Engineer: How does a small helical binder cover greasy side chains and satisfy an exposed strand's backbone when charged residues lie all around? That is the problem at this site on a bacterial glutamine cyclotransferase.

The target sequence is: MGGLTHNDKSIYKSDGTEKIWLLNPETLVEEEYIQVFTNKGKIIGINEMEWIDGKIFANRYQKDGVAIINPKNGAVIGVIDFSPLKKLVTQHDG

The starting minibinder, 66 residues long, is: SIRKLIEERLNELKRVFEKAKNSDPEAKKEFRDALSSMVSYSDEEEMPDLYSAFLKFMKDAKKAFN

Analyst: All structures and binding outcomes here are computed, not measured. The binder's first helix lies across target Phe57, Val66, Phe82 and Leu85, and its second meets target Pro84 and Leu88. The following loop pairs with the target's strand at Ile77 and Val79, and the third helix covers target Ile80. Each mutant is built on the running best and compared with it.

Engineer: Any binding penalty from Ser37Ile + Met38Arg + Met47Phe?

Analyst: Yes, a large predicted penalty, with no reliable binding mode left. Binder Met38 normally rests on target Phe82, Pro84 and Leu85, and binder Met47 on target Ile77, while binder Ser37 only grazes the surface. Arginine probably suits that nonpolar patch poorly, but any of the three could contribute.

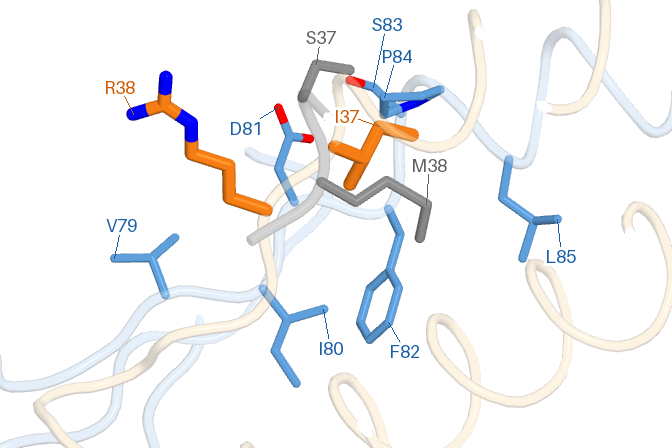
Met38Arg and Ser37Ile are laid onto the earlier pose near target Asp81, Phe82, Pro84 and Leu85, with old side chains gray, new ones orange and target residues blue. In every panel, a dashed line is a polar contact in that particular model; some don't hold up in repeat predictions, and the text doesn't count them.

Engineer: Does Met38His + Ser40Trp make the binder less effective?

Analyst: Yes, far less, by prediction. Binder Met38 and Ser40 ordinarily make backbone hydrogen bonds with target Asp81 and Val79, but this mutant cannot be placed with confidence. A more polar ring at 38 or a bulky one at 40 may upset that pairing.

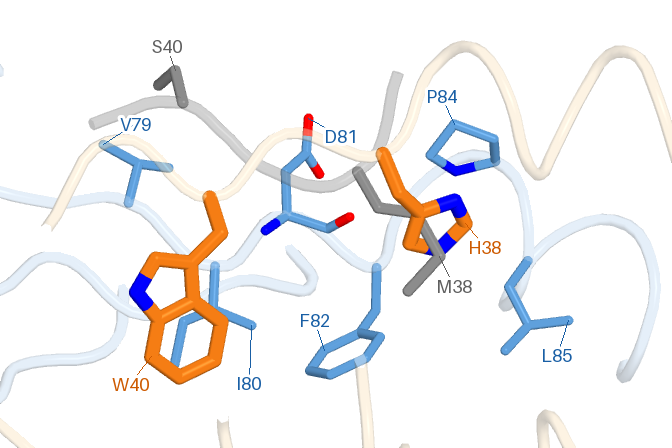
Met38His and Ser40Trp appear beside target Val79, Asp81, Phe82 and Leu85.

Engineer: Tell me whether Arg3His + Met38Glu affects binding.

Analyst: It seems to: predicted binding weakens sharply, and the pose is uncertain. In the running best, binder Arg3 touches target Ile52 and has a backbone hydrogen bond to target Glu50. Burying a carboxylate at binder position 38 is plausibly costly, though its effect is not isolated.

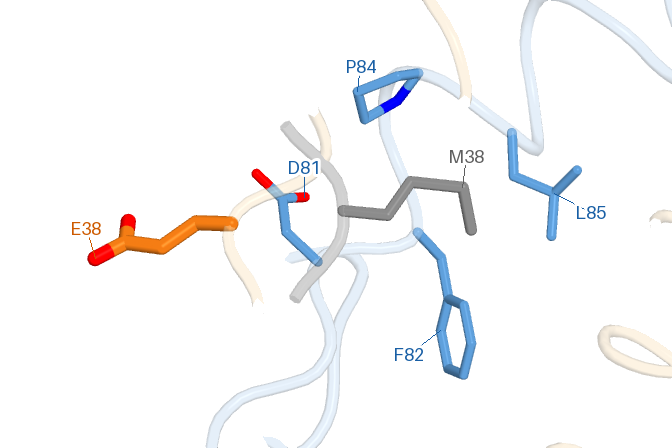
Met38Glu is shown with target Asp81, Phe82, Pro84 and Leu85.

Engineer: Is there a binding penalty from Ile2Phe?

Analyst: None predicted, and no bonus either. Phenylalanine keeps isoleucine's contacts, including target Met49, Phe57 and Val66, and adds target Asn59, while binder Arg3 loses its bond to target Glu50. The pocket apparently accepts a larger hydrophobe without rewarding it, so isoleucine stays.

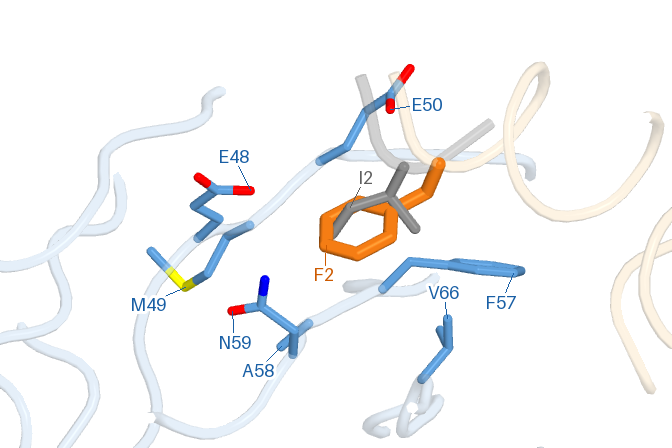
Ile2Phe sits among target Met49, Glu50, Phe57, Asn59 and Val66.

Engineer: Does Phe31Leu + Pro48Gly render the binder less effective?

Analyst: No, it is modelled as about equally effective, and is not kept. Binder residue 31 draws back from target Leu88, and glycine gives up proline's packing against target Lys55, Phe57 and Ile68. New contacts may compensate: binder Met47 reaches target Ile68, and binder Leu50 meets target Ile52 and Asp53.

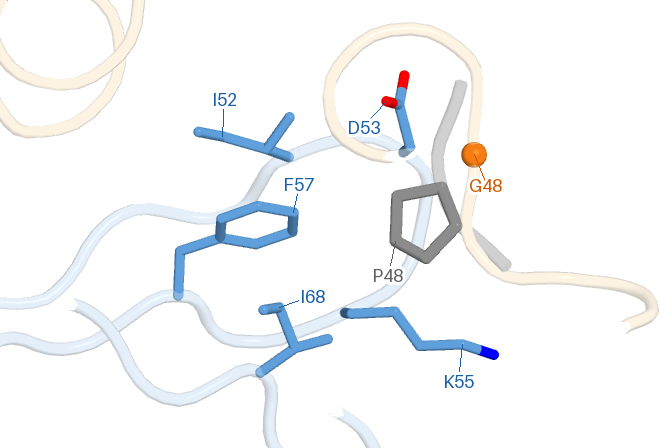
Pro48Gly is shown near target Asp53, Lys55, Phe57 and Ile68.

Engineer: Tell me whether Met38Phe + Tyr51Asn changes binding.

Analyst: It appears to: computed binding weakens. Binder residue 38 keeps its backbone bond but leaves target Phe82. In the third helix, asparagine retains only target Ile68, losing tyrosine's contacts with target Gly78 and Ile80 and its hydrogen bond to target Val79. Reduced nonpolar coverage at either position could explain it.

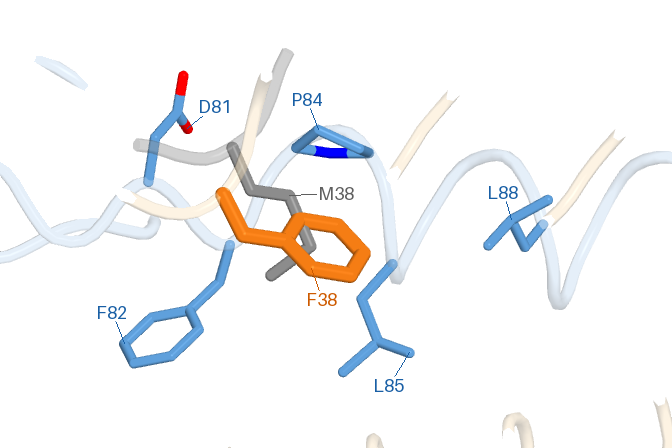
Met38Phe faces target Asp81, Phe82, Pro84 and Leu85.

Engineer: Any binding penalty from Asp43Pro?

Analyst: None; it's a predicted bonus, and this becomes the running best. Neither residue makes lasting contact with the target, so contacts don't explain the gain. Proline restricts the backbone and may steady the loop beside binder Ser42, which pairs with target Ile77.

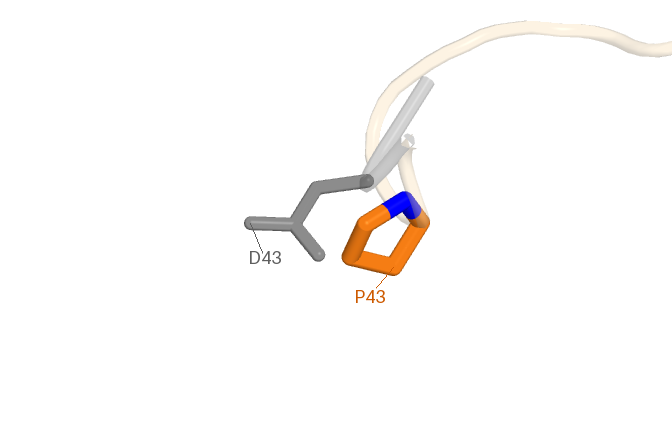
Asp43Pro is shown with no target residue close enough to draw.

Engineer: Does Glu12Pro + Ser40Asp + Glu45Lys leave the binder less effective?

Analyst: Yes, less effective in the prediction. Binder residue 12 loses its packing on target Leu85, and binder residue 45 leaves target Ile77. Aspartate preserves the backbone bond to target Val79. Proline inside the first helix may also disturb its hydrogen bonding, though the effects cannot be separated.

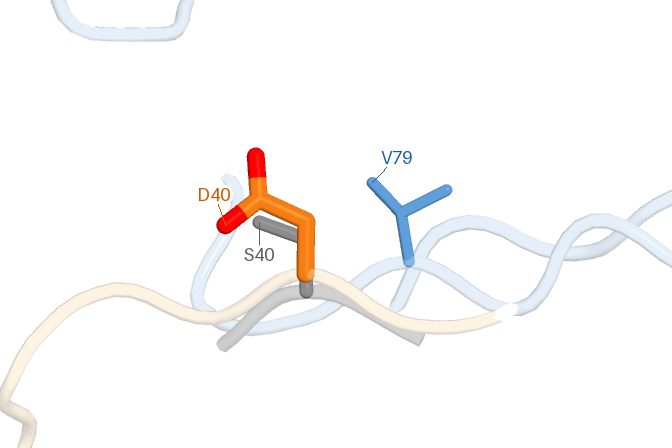
Ser40Asp lies alongside target Val79.

Engineer: Tell me whether Asp24Ser + Glu46Arg + Phe65Leu affects binding.

Analyst: It seems to: predicted binding improves, and all three carry forward. Binder positions 24 and 65 have no steady target contact, and the arginine merely brushes target Lys55. Elsewhere, binder Glu30 gains a hydrogen bond to target Gln91, and binder Met38 and Met47 gain packing on target Asp81 and Ile68, respectively. The benefit looks indirect, with no single mutation earning the credit.

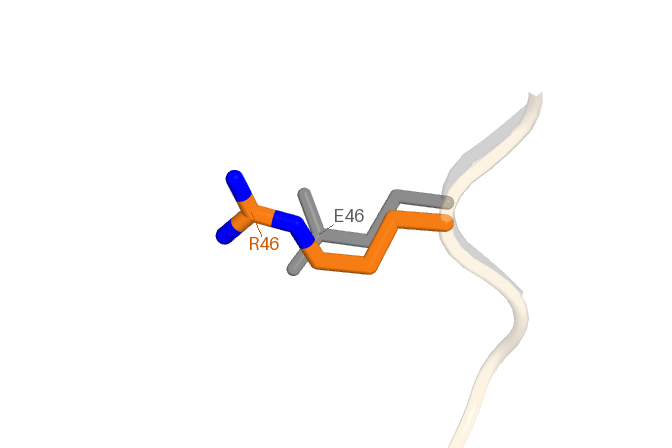
Glu46Arg appears with no target residue within drawing range.

Engineer: Is there a binding cost to Leu5Ile + Ala27His + Glu45Phe?

Analyst: Yes, a heavy one is predicted. Phenylalanine adds contact with target Ile68, and histidine stays marginal near target His92, but binder residue 5 leaves target Phe82. Binder Arg9 also comes off target Leu85, and the bond to target Gln91 disappears. These scattered losses may outweigh the added packing.

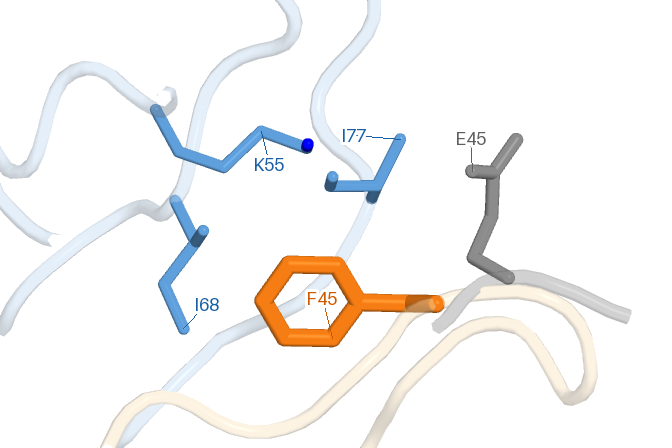
Glu45Phe is shown with target Lys55, Ile68 and Ile77.

Engineer: Does Arg3Lys make the binder less effective?

Analyst: No, expected binding is about equal, and arginine stays. Lysine loses contact with target Ile52 but keeps the positive charge and the backbone bond to target Glu50, suggesting that the lost contact matters little.

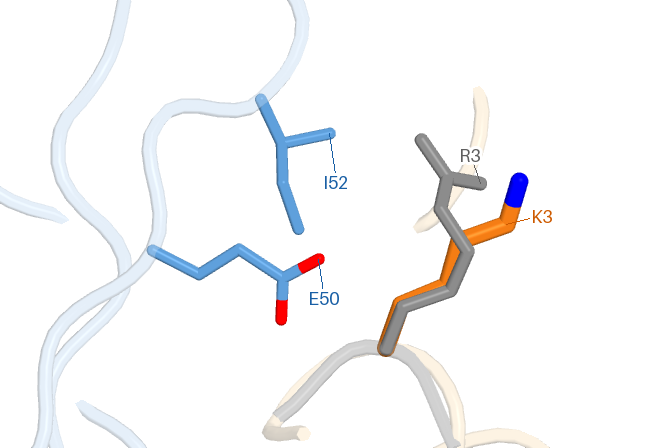
Arg3Lys sits beside target Glu50 and Ile52.

Engineer: Tell me whether Ser37Trp alters binding.

Analyst: It seems to: modelled binding weakens greatly. This second-helix serine only skims target Pro84, and tryptophan only skims target Asp81, while binder Met47 loses target Ile68. Such modest changes hardly explain the drop. Perhaps the bulky ring is hard to accommodate just before the strand-pairing segment.

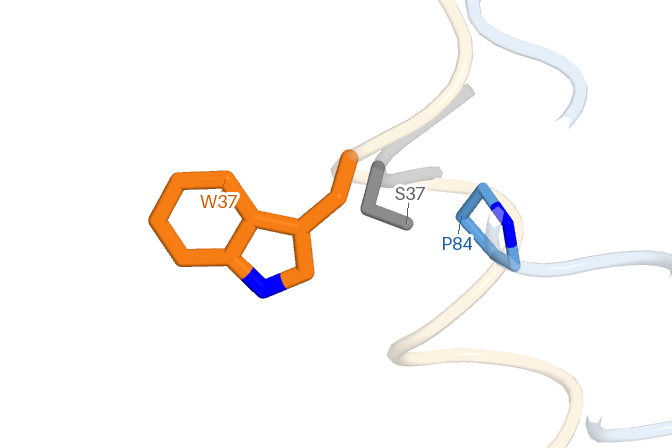
Ser37Trp is shown next to target Pro84.

Engineer: Any binding penalty from Leu13Lys + Ser40Glu?

Analyst: Yes, a severe predicted penalty, and no trustworthy pose emerges. Binder Leu13 normally leans on target Leu85, while binder Ser40 pairs with target Val79. Charges at these sites probably pay for shedding water, though either mutation could dominate.

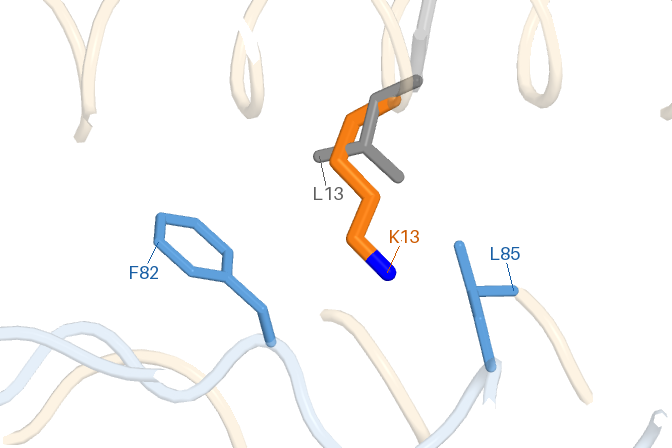
Leu13Lys appears near target Phe82 and Leu85.

Engineer: Does Leu5Gln + Tyr41Val render the binder less effective?

Analyst: Yes, much less, as computed. Glutamine trades leucine's packing on target Phe82 for glancing contacts. Valine, like tyrosine, scarcely reaches target Ile77 and Gly78. Added polarity in the first helix or altered backbone preferences in the loop might be responsible.

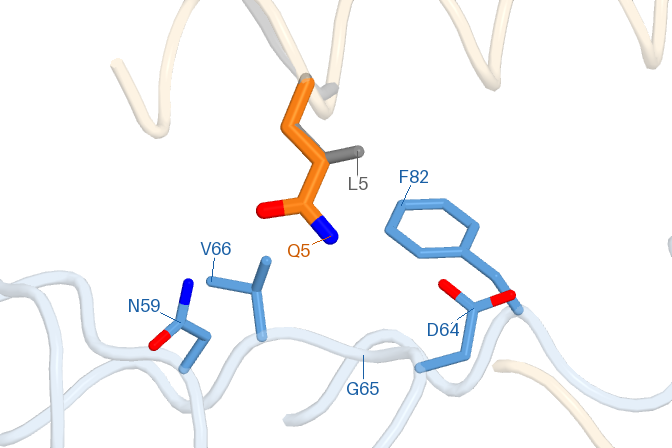
Leu5Gln is shown among target Asn59, Asp64, Val66 and Phe82.

Engineer: Tell me whether Ser42Val affects binding.

Analyst: It doesn't appear to in the prediction, so serine stays. Valine keeps the backbone hydrogen bond with target Ile77 and adds packing against it. The main chain seems to do the useful work here.

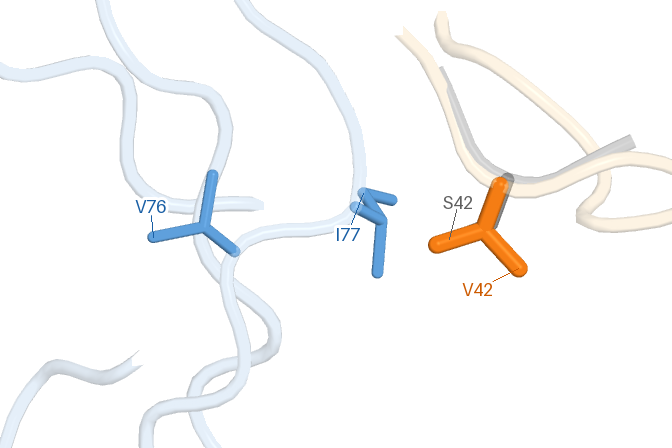
Ser42Val lies beside target Val76 and Ile77.

Engineer: Any binding cost from Met38Leu + Tyr41Thr + Ser42Tyr?

Analyst: Yes, a large computed cost. Leucine keeps the backbone bond to target Asp81 but loses packing on target Asp81 and Phe82, and threonine remains peripheral. The new tyrosine reaches target Thr38, Val76 and Ile77, yet binder Met47 loses target Ile68 and Ile77, and binder Tyr51 loses its bond to target Val79. The loop may sit less snugly overall.

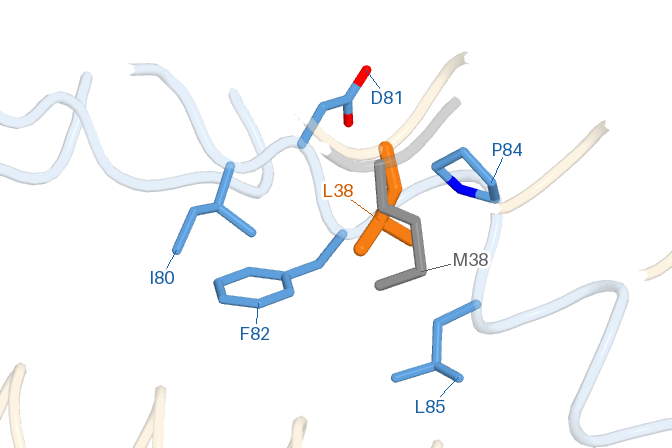
Met38Leu is shown with target Asp81, Phe82, Pro84 and Leu85.

Engineer: Does Ala20Val + Tyr41Gly make the binder less effective?

Analyst: No, it is predicted to be more effective, and becomes the running best. Valine settles against target His92, which alanine hardly reaches, and binder Lys19 gains a hydrogen bond to that histidine's backbone. Glycine still only grazes target Ile77 and Gly78, but may let the loop relax. Target Phe82 exchanges binder Leu5 and Met38 for binder Ile6. Either mutation could supply the gain.

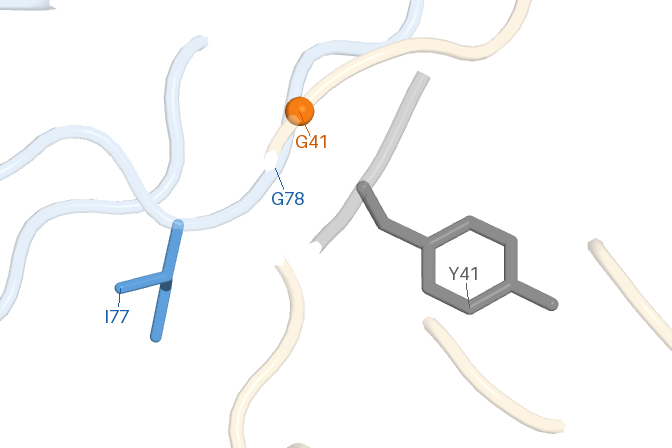
Tyr41Gly appears beside target Ile77 and Gly78.

Engineer: Tell me whether Ile2Trp + Ala34Val + Glu44Gln changes binding.

Analyst: It seems to: predicted binding falls steeply. Tryptophan loses isoleucine's contacts with target Glu48, Met49 and Ala58, perhaps overfilling a pocket that tolerates phenylalanine. Glutamine forfeits glutamate's salt bridge to target Lys55, hydrogen bond to target Asn70 and packing on target Ile77. Valine's added contact with target Pro84 does not rescue the combination.

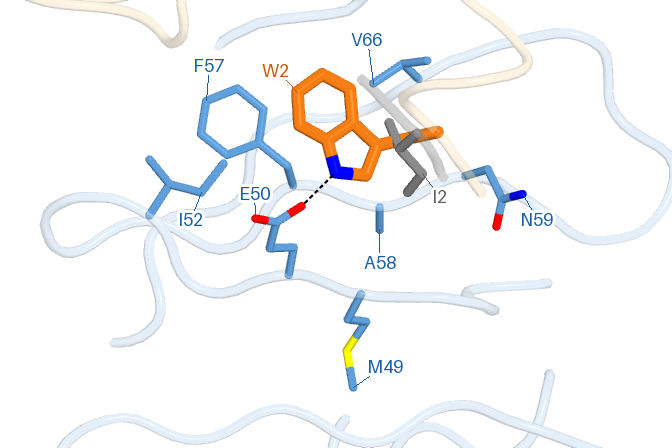
Ile2Trp is shown among target Met49, Glu50, Ile52, Phe57 and Val66.

Engineer: Which design is best overall?

Analyst: The one carrying Ala20Val + Asp24Ser + Tyr41Gly + Asp43Pro + Glu46Arg + Phe65Leu. Its predicted binding is far better than the starting design's, and its interface is confidently modelled.

Its sequence is: SIRKLIEERLNELKRVFEKVKNSSPEAKKEFRDALSSMVSGSPEERMPDLYSAFLKFMKDAKKALN

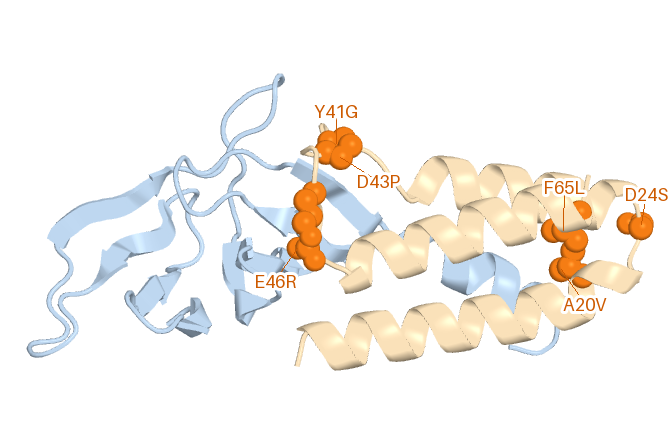
The whole final complex shows the target in pale blue and the binder in pale orange, with side chains that differ from the start as orange spheres.

Engineer: What does this target want from a binder?

Analyst: The predictions favor broad nonpolar coverage: binder Ile2 and Ile6 on target Phe57 and Val66; binder Leu13, Val16, Phe31 and Met38 along target Leu85 and Leu88; binder Val20 on target His92; and the binder's aromatic Tyr51 and Phe54 over target Ile80. Binder positions 38, 40 and 42 supply backbone pairing, with proline favored at 43 and glycine accepted at 41. Around these, binder Arg9, Lys19, Glu30 and Glu44 complement target Asp64, Asp93, Lys87 and Lys55, respectively.

They disfavor tryptophan at binder position 37. Less certainly, because those mutations come in combinations, they argue against replacing binder Met38, putting charge at 13 or 40, proline at 12 or tryptophan at 2. Extra contact alone does not ensure better predicted binding.